The binder covers a surface of the DUF4174 domain-containing protein from Aureimonas endophytica where a helical stretch near the C-terminus lies alongside loops bearing a tryptophan and an aspartate. The patch mixes nonpolar side chains with charged ones.

Target sequence: MLAALMLSTGGVSADPFGPLHWQKRLVVAFEGEPAGAVRRQEDLLPAAELRARDVVFVAVPRTGTTMVEGLGPINATSARRAYGIDPAAFTVLLIGKDGGVKRRSGSPIAAEALFSTIDAMPMRRQEMRKGS

The starting design is a 93-residue helical minibinder: SAAGYFEAIRFLYELLKAIAAALARGRHEDAVQFAEAARPYEDRLEREAEDEESRRIVREIRRAMRRLAEDPDSVSAERVEELARRFQRQFIL

All structures and effects on binding here are computational predictions, not measurements. Each mutant is made from the best design so far and compared with it. Mutations always refer to the binder.

We begin with F34Y in helix 2, where the phenylalanine makes no steady contact with the target. Under this mutation, predicted binding is essentially unaffected. The tyrosine finds no partner either, and the starting design stays.

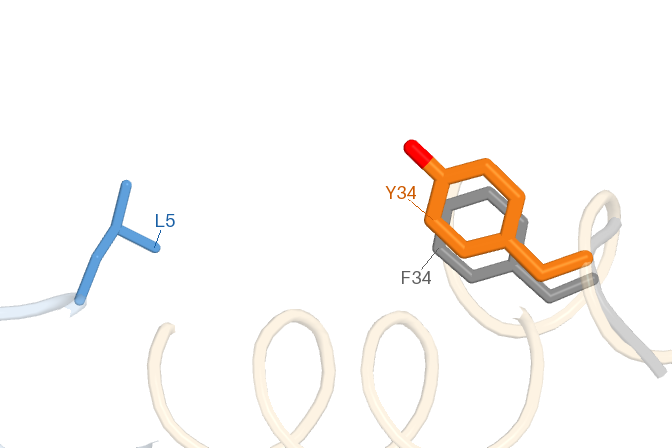
F34Y near target Leu5, with the old side chain gray, the new one orange and target residues blue. The close-ups each come from a single predicted structure, whose polar contacts are dashed; the text counts only contacts that most of the models share.

R10D and A18E both fall in helix 1, where Arg10 rests against target Trp22 and Ala18 has no lasting contact. Incorporating them is predicted to reduce affinity. No reliable pose emerges. A short, negative aspartate may cover the tryptophan ring poorly, though A18E could also be responsible.

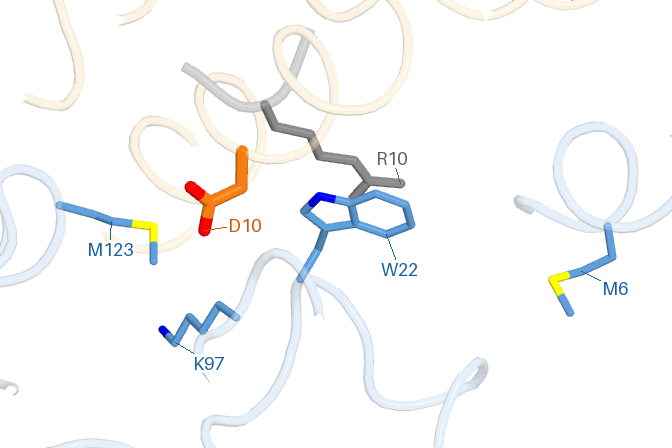
R10D with target Met6, Trp22, Lys97 and Met123.

Y13I replaces a helix 1 tyrosine that lies against target Trp22 and Asp98. Owing to this mutation, the modelled complex weakens. The binder's placement becomes uncertain, which suggests that a shorter, branched side chain cannot stand in for the broad aromatic ring.

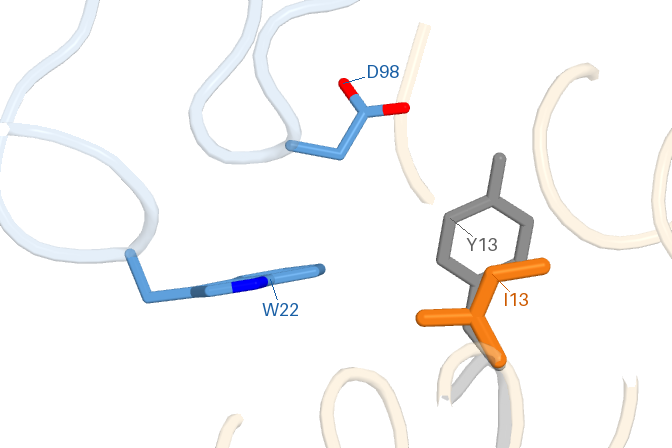
Y13I laid onto the earlier pose, with target Trp22 and Asp98.

Next come F6W and S54D. Phe6, in helix 1, nestles against target Trp22, Lys97 and Met123, while Ser54, in helix 3, only grazes target Pro122. With this pair, the binder is expected to hold the target less firmly. It has no well-defined pose. Tryptophan may be too bulky here, but the added charge could matter too.

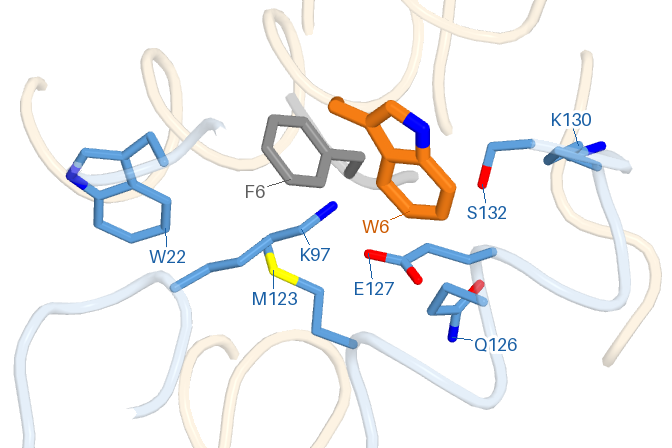
F6W with target residues including Trp22, Lys97, Met123 and Gln126.

A2D alters the start of helix 1, where the alanine touches target Lys130. It appears to have no real effect on predicted binding. The aspartate touches the same lysine without forming a salt bridge, and it is not kept.

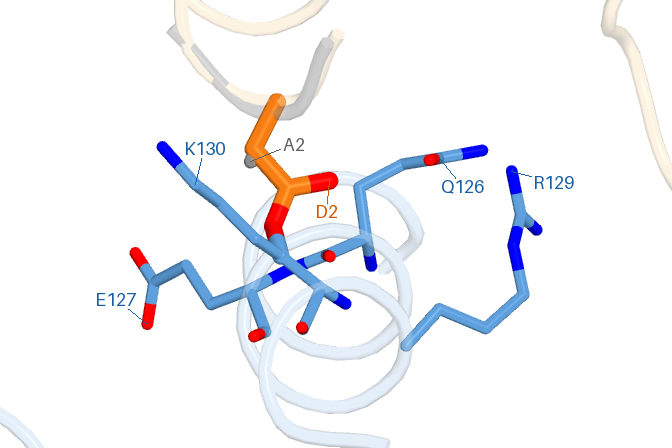
A2D with target Gln126, Glu127, Arg129 and Lys130.

Consider E14Y with E48D. Glu14, in helix 1, hydrogen-bonds to target Trp22, and Glu48, in helix 2, brushes target Gln126. Under these mutations, predicted binding is worse. The pose is unresolved. Losing the carboxylate that bonds to the tryptophan is a plausible cause, although E48D is not ruled out.

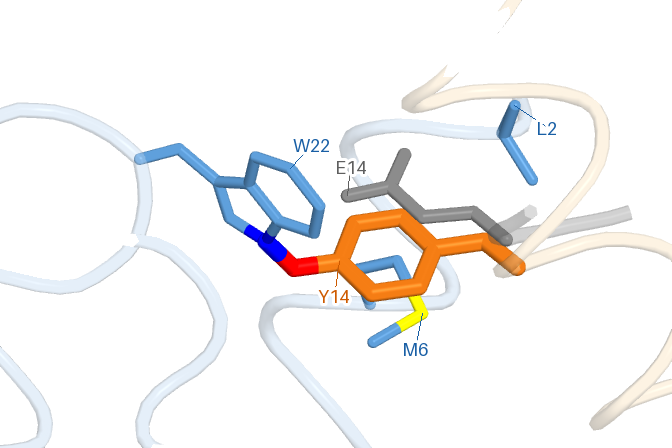
E14Y with target Leu2, Met6 and Trp22.

I9N changes a helix 1 residue that sits against target Met123, and E48P changes the glutamate at the edge of target Gln126. Incorporating both is expected to lower affinity. No dependable pose is found. Either could be responsible: asparagine is a polar partner for a greasy methionine, and proline tends to disrupt helices.

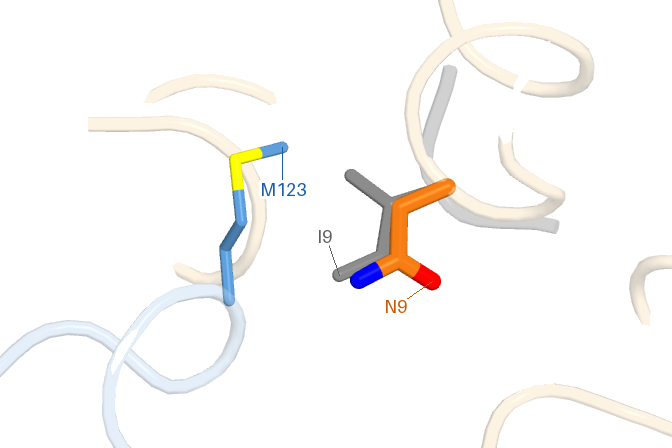
I9N laid onto the earlier pose, with target Met123.

E14Y returns, this time with I92Y. Besides the bond from Glu14 to target Trp22, this involves Ile92 in helix 4, which contacts target Trp22, Asp98 and Met123 and makes a backbone hydrogen bond with Lys102. Owing to the pair, the predicted complex weakens. Its geometry is uncertain. Both E14Y mutants fare poorly, which casts suspicion on that mutation, but a large ring at position 92 may also crowd the site.

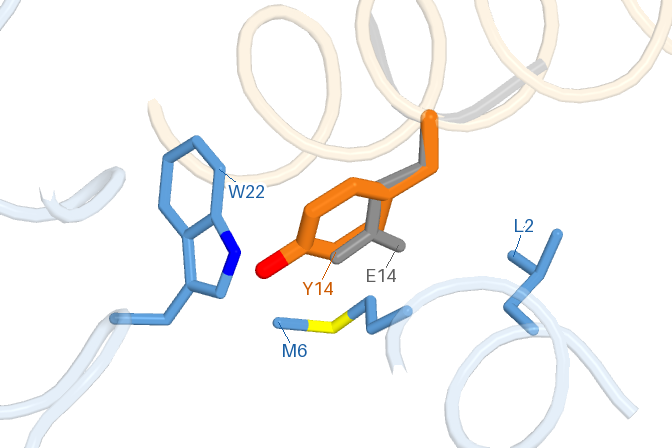
E14Y laid onto the earlier pose, with target Leu2, Met6 and Trp22.

Now take L15Y and R89K. Leu15, in helix 1, has no steady contact, while Arg89, in helix 4, makes a backbone hydrogen bond with target Lys102. With these mutations, the binder is predicted to hold the target more firmly, and this becomes the best design so far. Tyr15 reaches target Ala3, Lys89 skims target Pro122, and the pose shifts. Binder Tyr5 gains a hydrogen bond to target Gln126 and contact with Lys130, and binder Phe6 also meets Gln126. Meanwhile, binder Ala2 leaves target Lys130, Phe91 leaves Pro122, and Glu50 loses its salt bridge to Arg125. The gain may come from this reseating, and neither mutation can be credited alone.

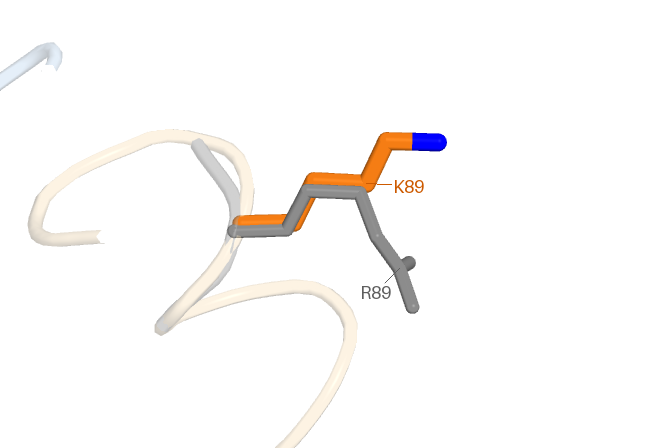
R89K with the old binder laid onto the new pose and no target residue close enough to draw.

R10Q is combined with a second try of F34Y. Arg10 still leans on target Trp22, and Phe34 now touches target Ala3. The pair appears to improve predicted binding and is carried forward. Gln10 keeps the tryptophan contact, and Tyr34 lies against target Leu7. Glutamine, neutral and longer than aspartate, may suit the ring well. However, the earlier neutral result for F34Y comes from a different pose, so the credit remains unassigned.

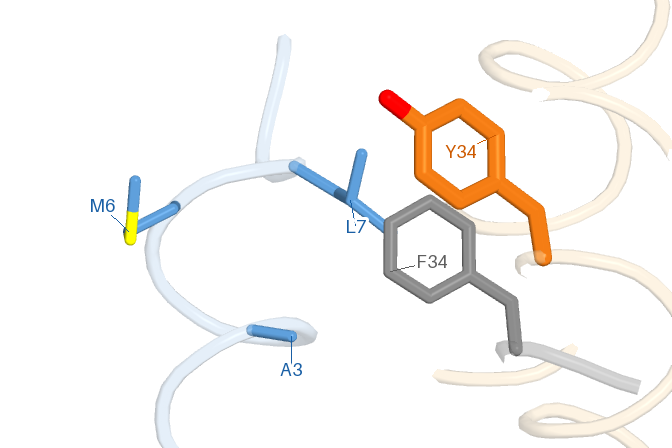
F34Y with target Ala3, Met6 and Leu7.

R25E reverses a charge in helix 1, at a position with no persistent target contact. Under R25E, computed binding is better, and the mutation is kept. The glutamate has no partner on the target either, so contacts do not explain the gain.

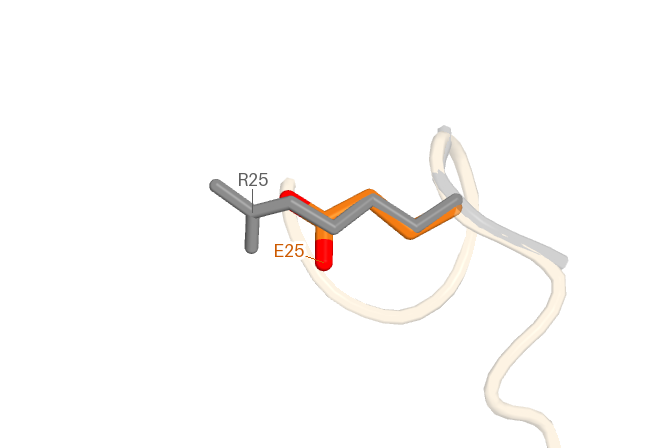
R25E, with no target residue close enough to draw.

I9T and F91E are next. Ile9 contacts target Met123, while Phe91, in helix 4, uses its backbone to hydrogen-bond with the Met123 backbone and with target Gln126. Incorporating them is predicted to reduce affinity sharply. No trustworthy pose remains. Both put polar groups in place of hydrophobic ones near Met123, and the result echoes the mutant containing I9N, though neither position is tested alone.

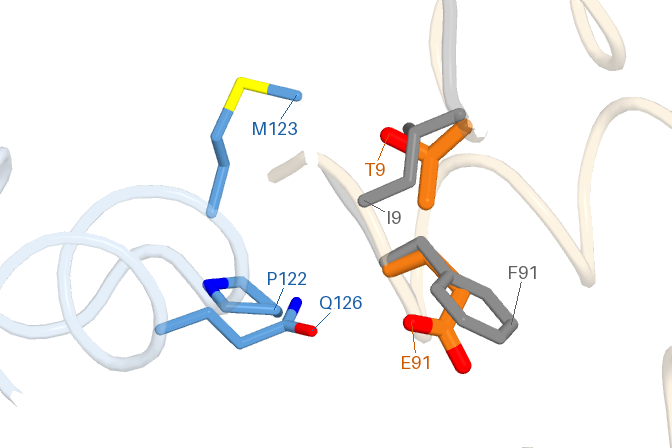
F91E and I9T laid onto the earlier pose, with target Pro122, Met123 and Gln126.

F11K removes a helix 1 ring that touches target Leu2, and I57V trims a helix 3 residue with no steady target contact. Owing to these mutations, the modelled complex strengthens, making this the best design so far. Neither new residue contacts the target consistently. The Leu2 contact seems dispensable, but the source of the gain is unclear.

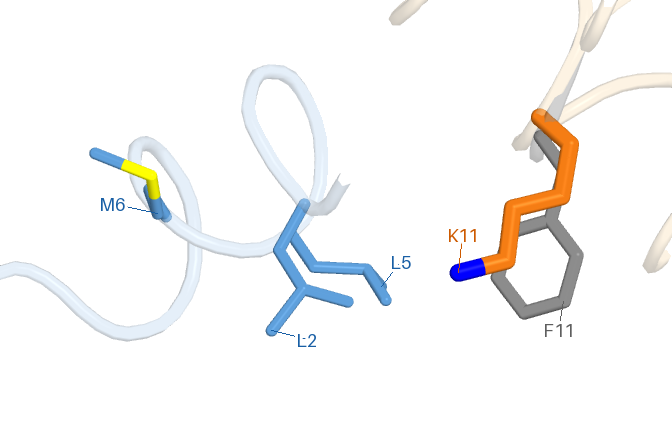
F11K with target Leu2, Leu5 and Met6.

E70K reverses a charge in helix 3, where the glutamate does not engage the target. With it, the binder is expected to hold the target about as firmly. The lysine likewise makes no lasting contact, and it is not adopted.

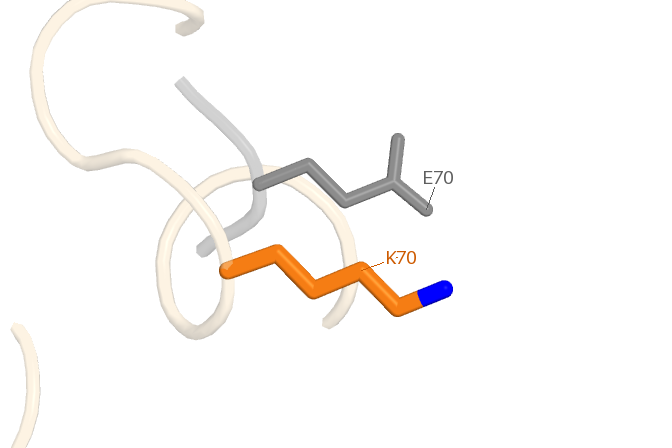
E70K, with no target residue close enough to draw.

Turn to Y13E and I92V. Tyr13 lies on target Trp22, and Ile92 touches target Trp22 and Asp98 while bonding backbone to backbone with Met123. Together they appear to impair predicted binding severely. Glu13 still meets Trp22 but brings its negative charge close to Asp98. Val92 keeps its packing contacts but loses the bond to Met123, as does binder Phe91, and binder Glu14 loses its bond to Trp22. New contacts from binder Ala2 and Glu48 to target Lys130 do not compensate. As with Y13I, losing the ring probably matters, here compounded by repulsion and perhaps by the smaller valine.

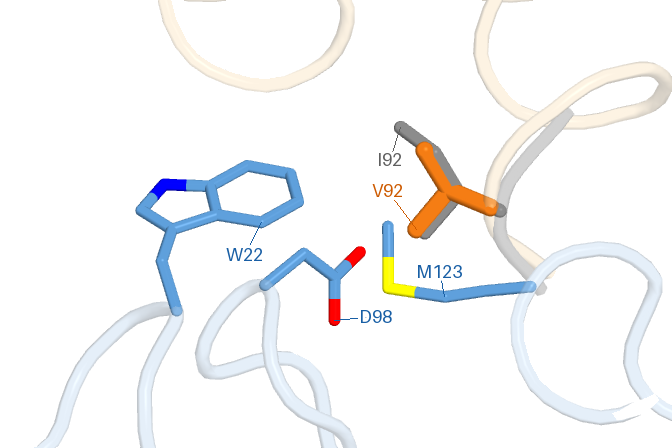
I92V with target Trp22, Asp98 and Met123.

Y5D and Q88M alter two hydrogen-bonding residues. Tyr5, in helix 1, bonds to target Gln126 and rests on it and on Lys130, while Gln88, in helix 4, bonds to target Asp98. Under these mutations, predicted binding is worse. Asp5 makes no steady contact, and Met88 touches Asp98 without a hydrogen bond. Binder Glu50 also loses a salt bridge to target Lys130, and Ile92 leaves Asp98. Binder Gly4 gains a backbone bond to target Gln126 and Leu93 meets Met121, but the lost polar contacts probably count for more.

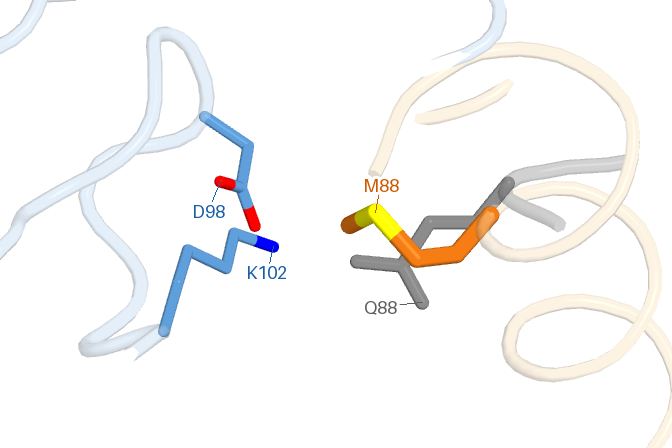
Q88M with target Asp98 and Lys102.

F6H and F91L replace two phenylalanines. Phe6 spreads across target Met123, Gln126, Glu127, Lys130 and Ser132, and Phe91 makes its backbone bonds with target Met123 and Gln126. Incorporating the pair is predicted to cut affinity greatly. His6 retains only Glu127, and Leu91 keeps the bond to Gln126 but loses the one to Met123. Binder Tyr5 loses its bond to Gln126, while Lys11 picks up target Leu2. Together with the F6W mutant, this suggests that position 6 needs phenylalanine's particular size and nonpolar face, though both tests include another mutation.

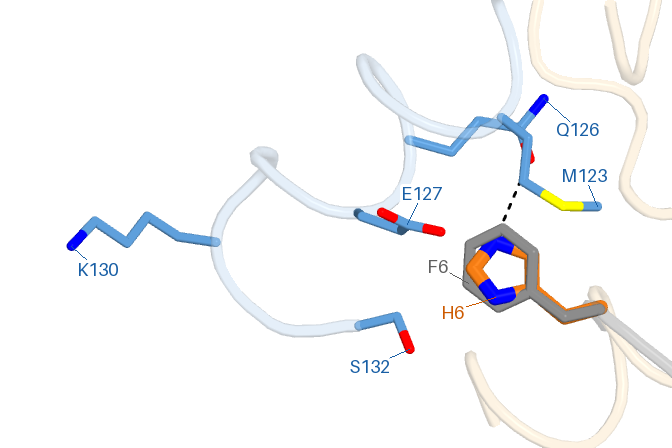
F6H with target Met123, Gln126, Glu127, Lys130 and Ser132.

The best design overall carries R10Q, F11K, L15Y, R25E, F34Y, I57V and R89K. It is predicted to bind far better than the starting design, with a confidently modelled interface.

Final sequence: SAAGYFEAIQKLYEYLKAIAAALAEGRHEDAVQYAEAARPYEDRLEREAEDEESRRVVREIRRAMRRLAEDPDSVSAERVEELARRFQKQFIL

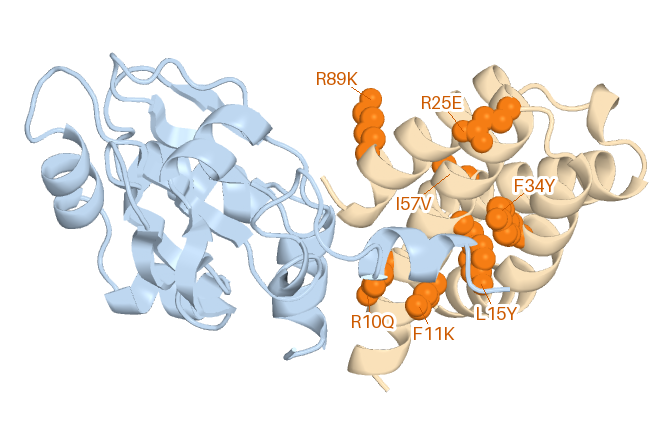
The final complex, with the target pale blue, the binder pale orange and side chains that differ from the start as orange spheres.

What does this target want? The predictions favor a binder that covers target Trp22 and Met123 and makes polar contacts around them. On binder helix 1, that means tyrosine at 5 for target Gln126 and Lys130, phenylalanine at 6 against the target helix, and hydrophobic isoleucine at 9 on Met123. Target Trp22 is served by glutamine at 10, an aromatic tyrosine at 13 and a hydrogen-bonding glutamate at 14. Binder Glu50 forms salt bridges with target Arg129 and Lys130. On helix 4, Gln88 bonds to target Asp98, while hydrophobic Phe91 and Ile92 hold their backbone against Met123.

The predictions disfavor polar replacements near target Met123, negative charge beside Asp98, resizing binder positions 6, 13 and 92, and giving up the hydrogen bonds at 5, 14 and 88. Most of these lessons come from paired mutations, so they remain inferences. The modelled gains come mainly from changes around this core that leave its side chains in place.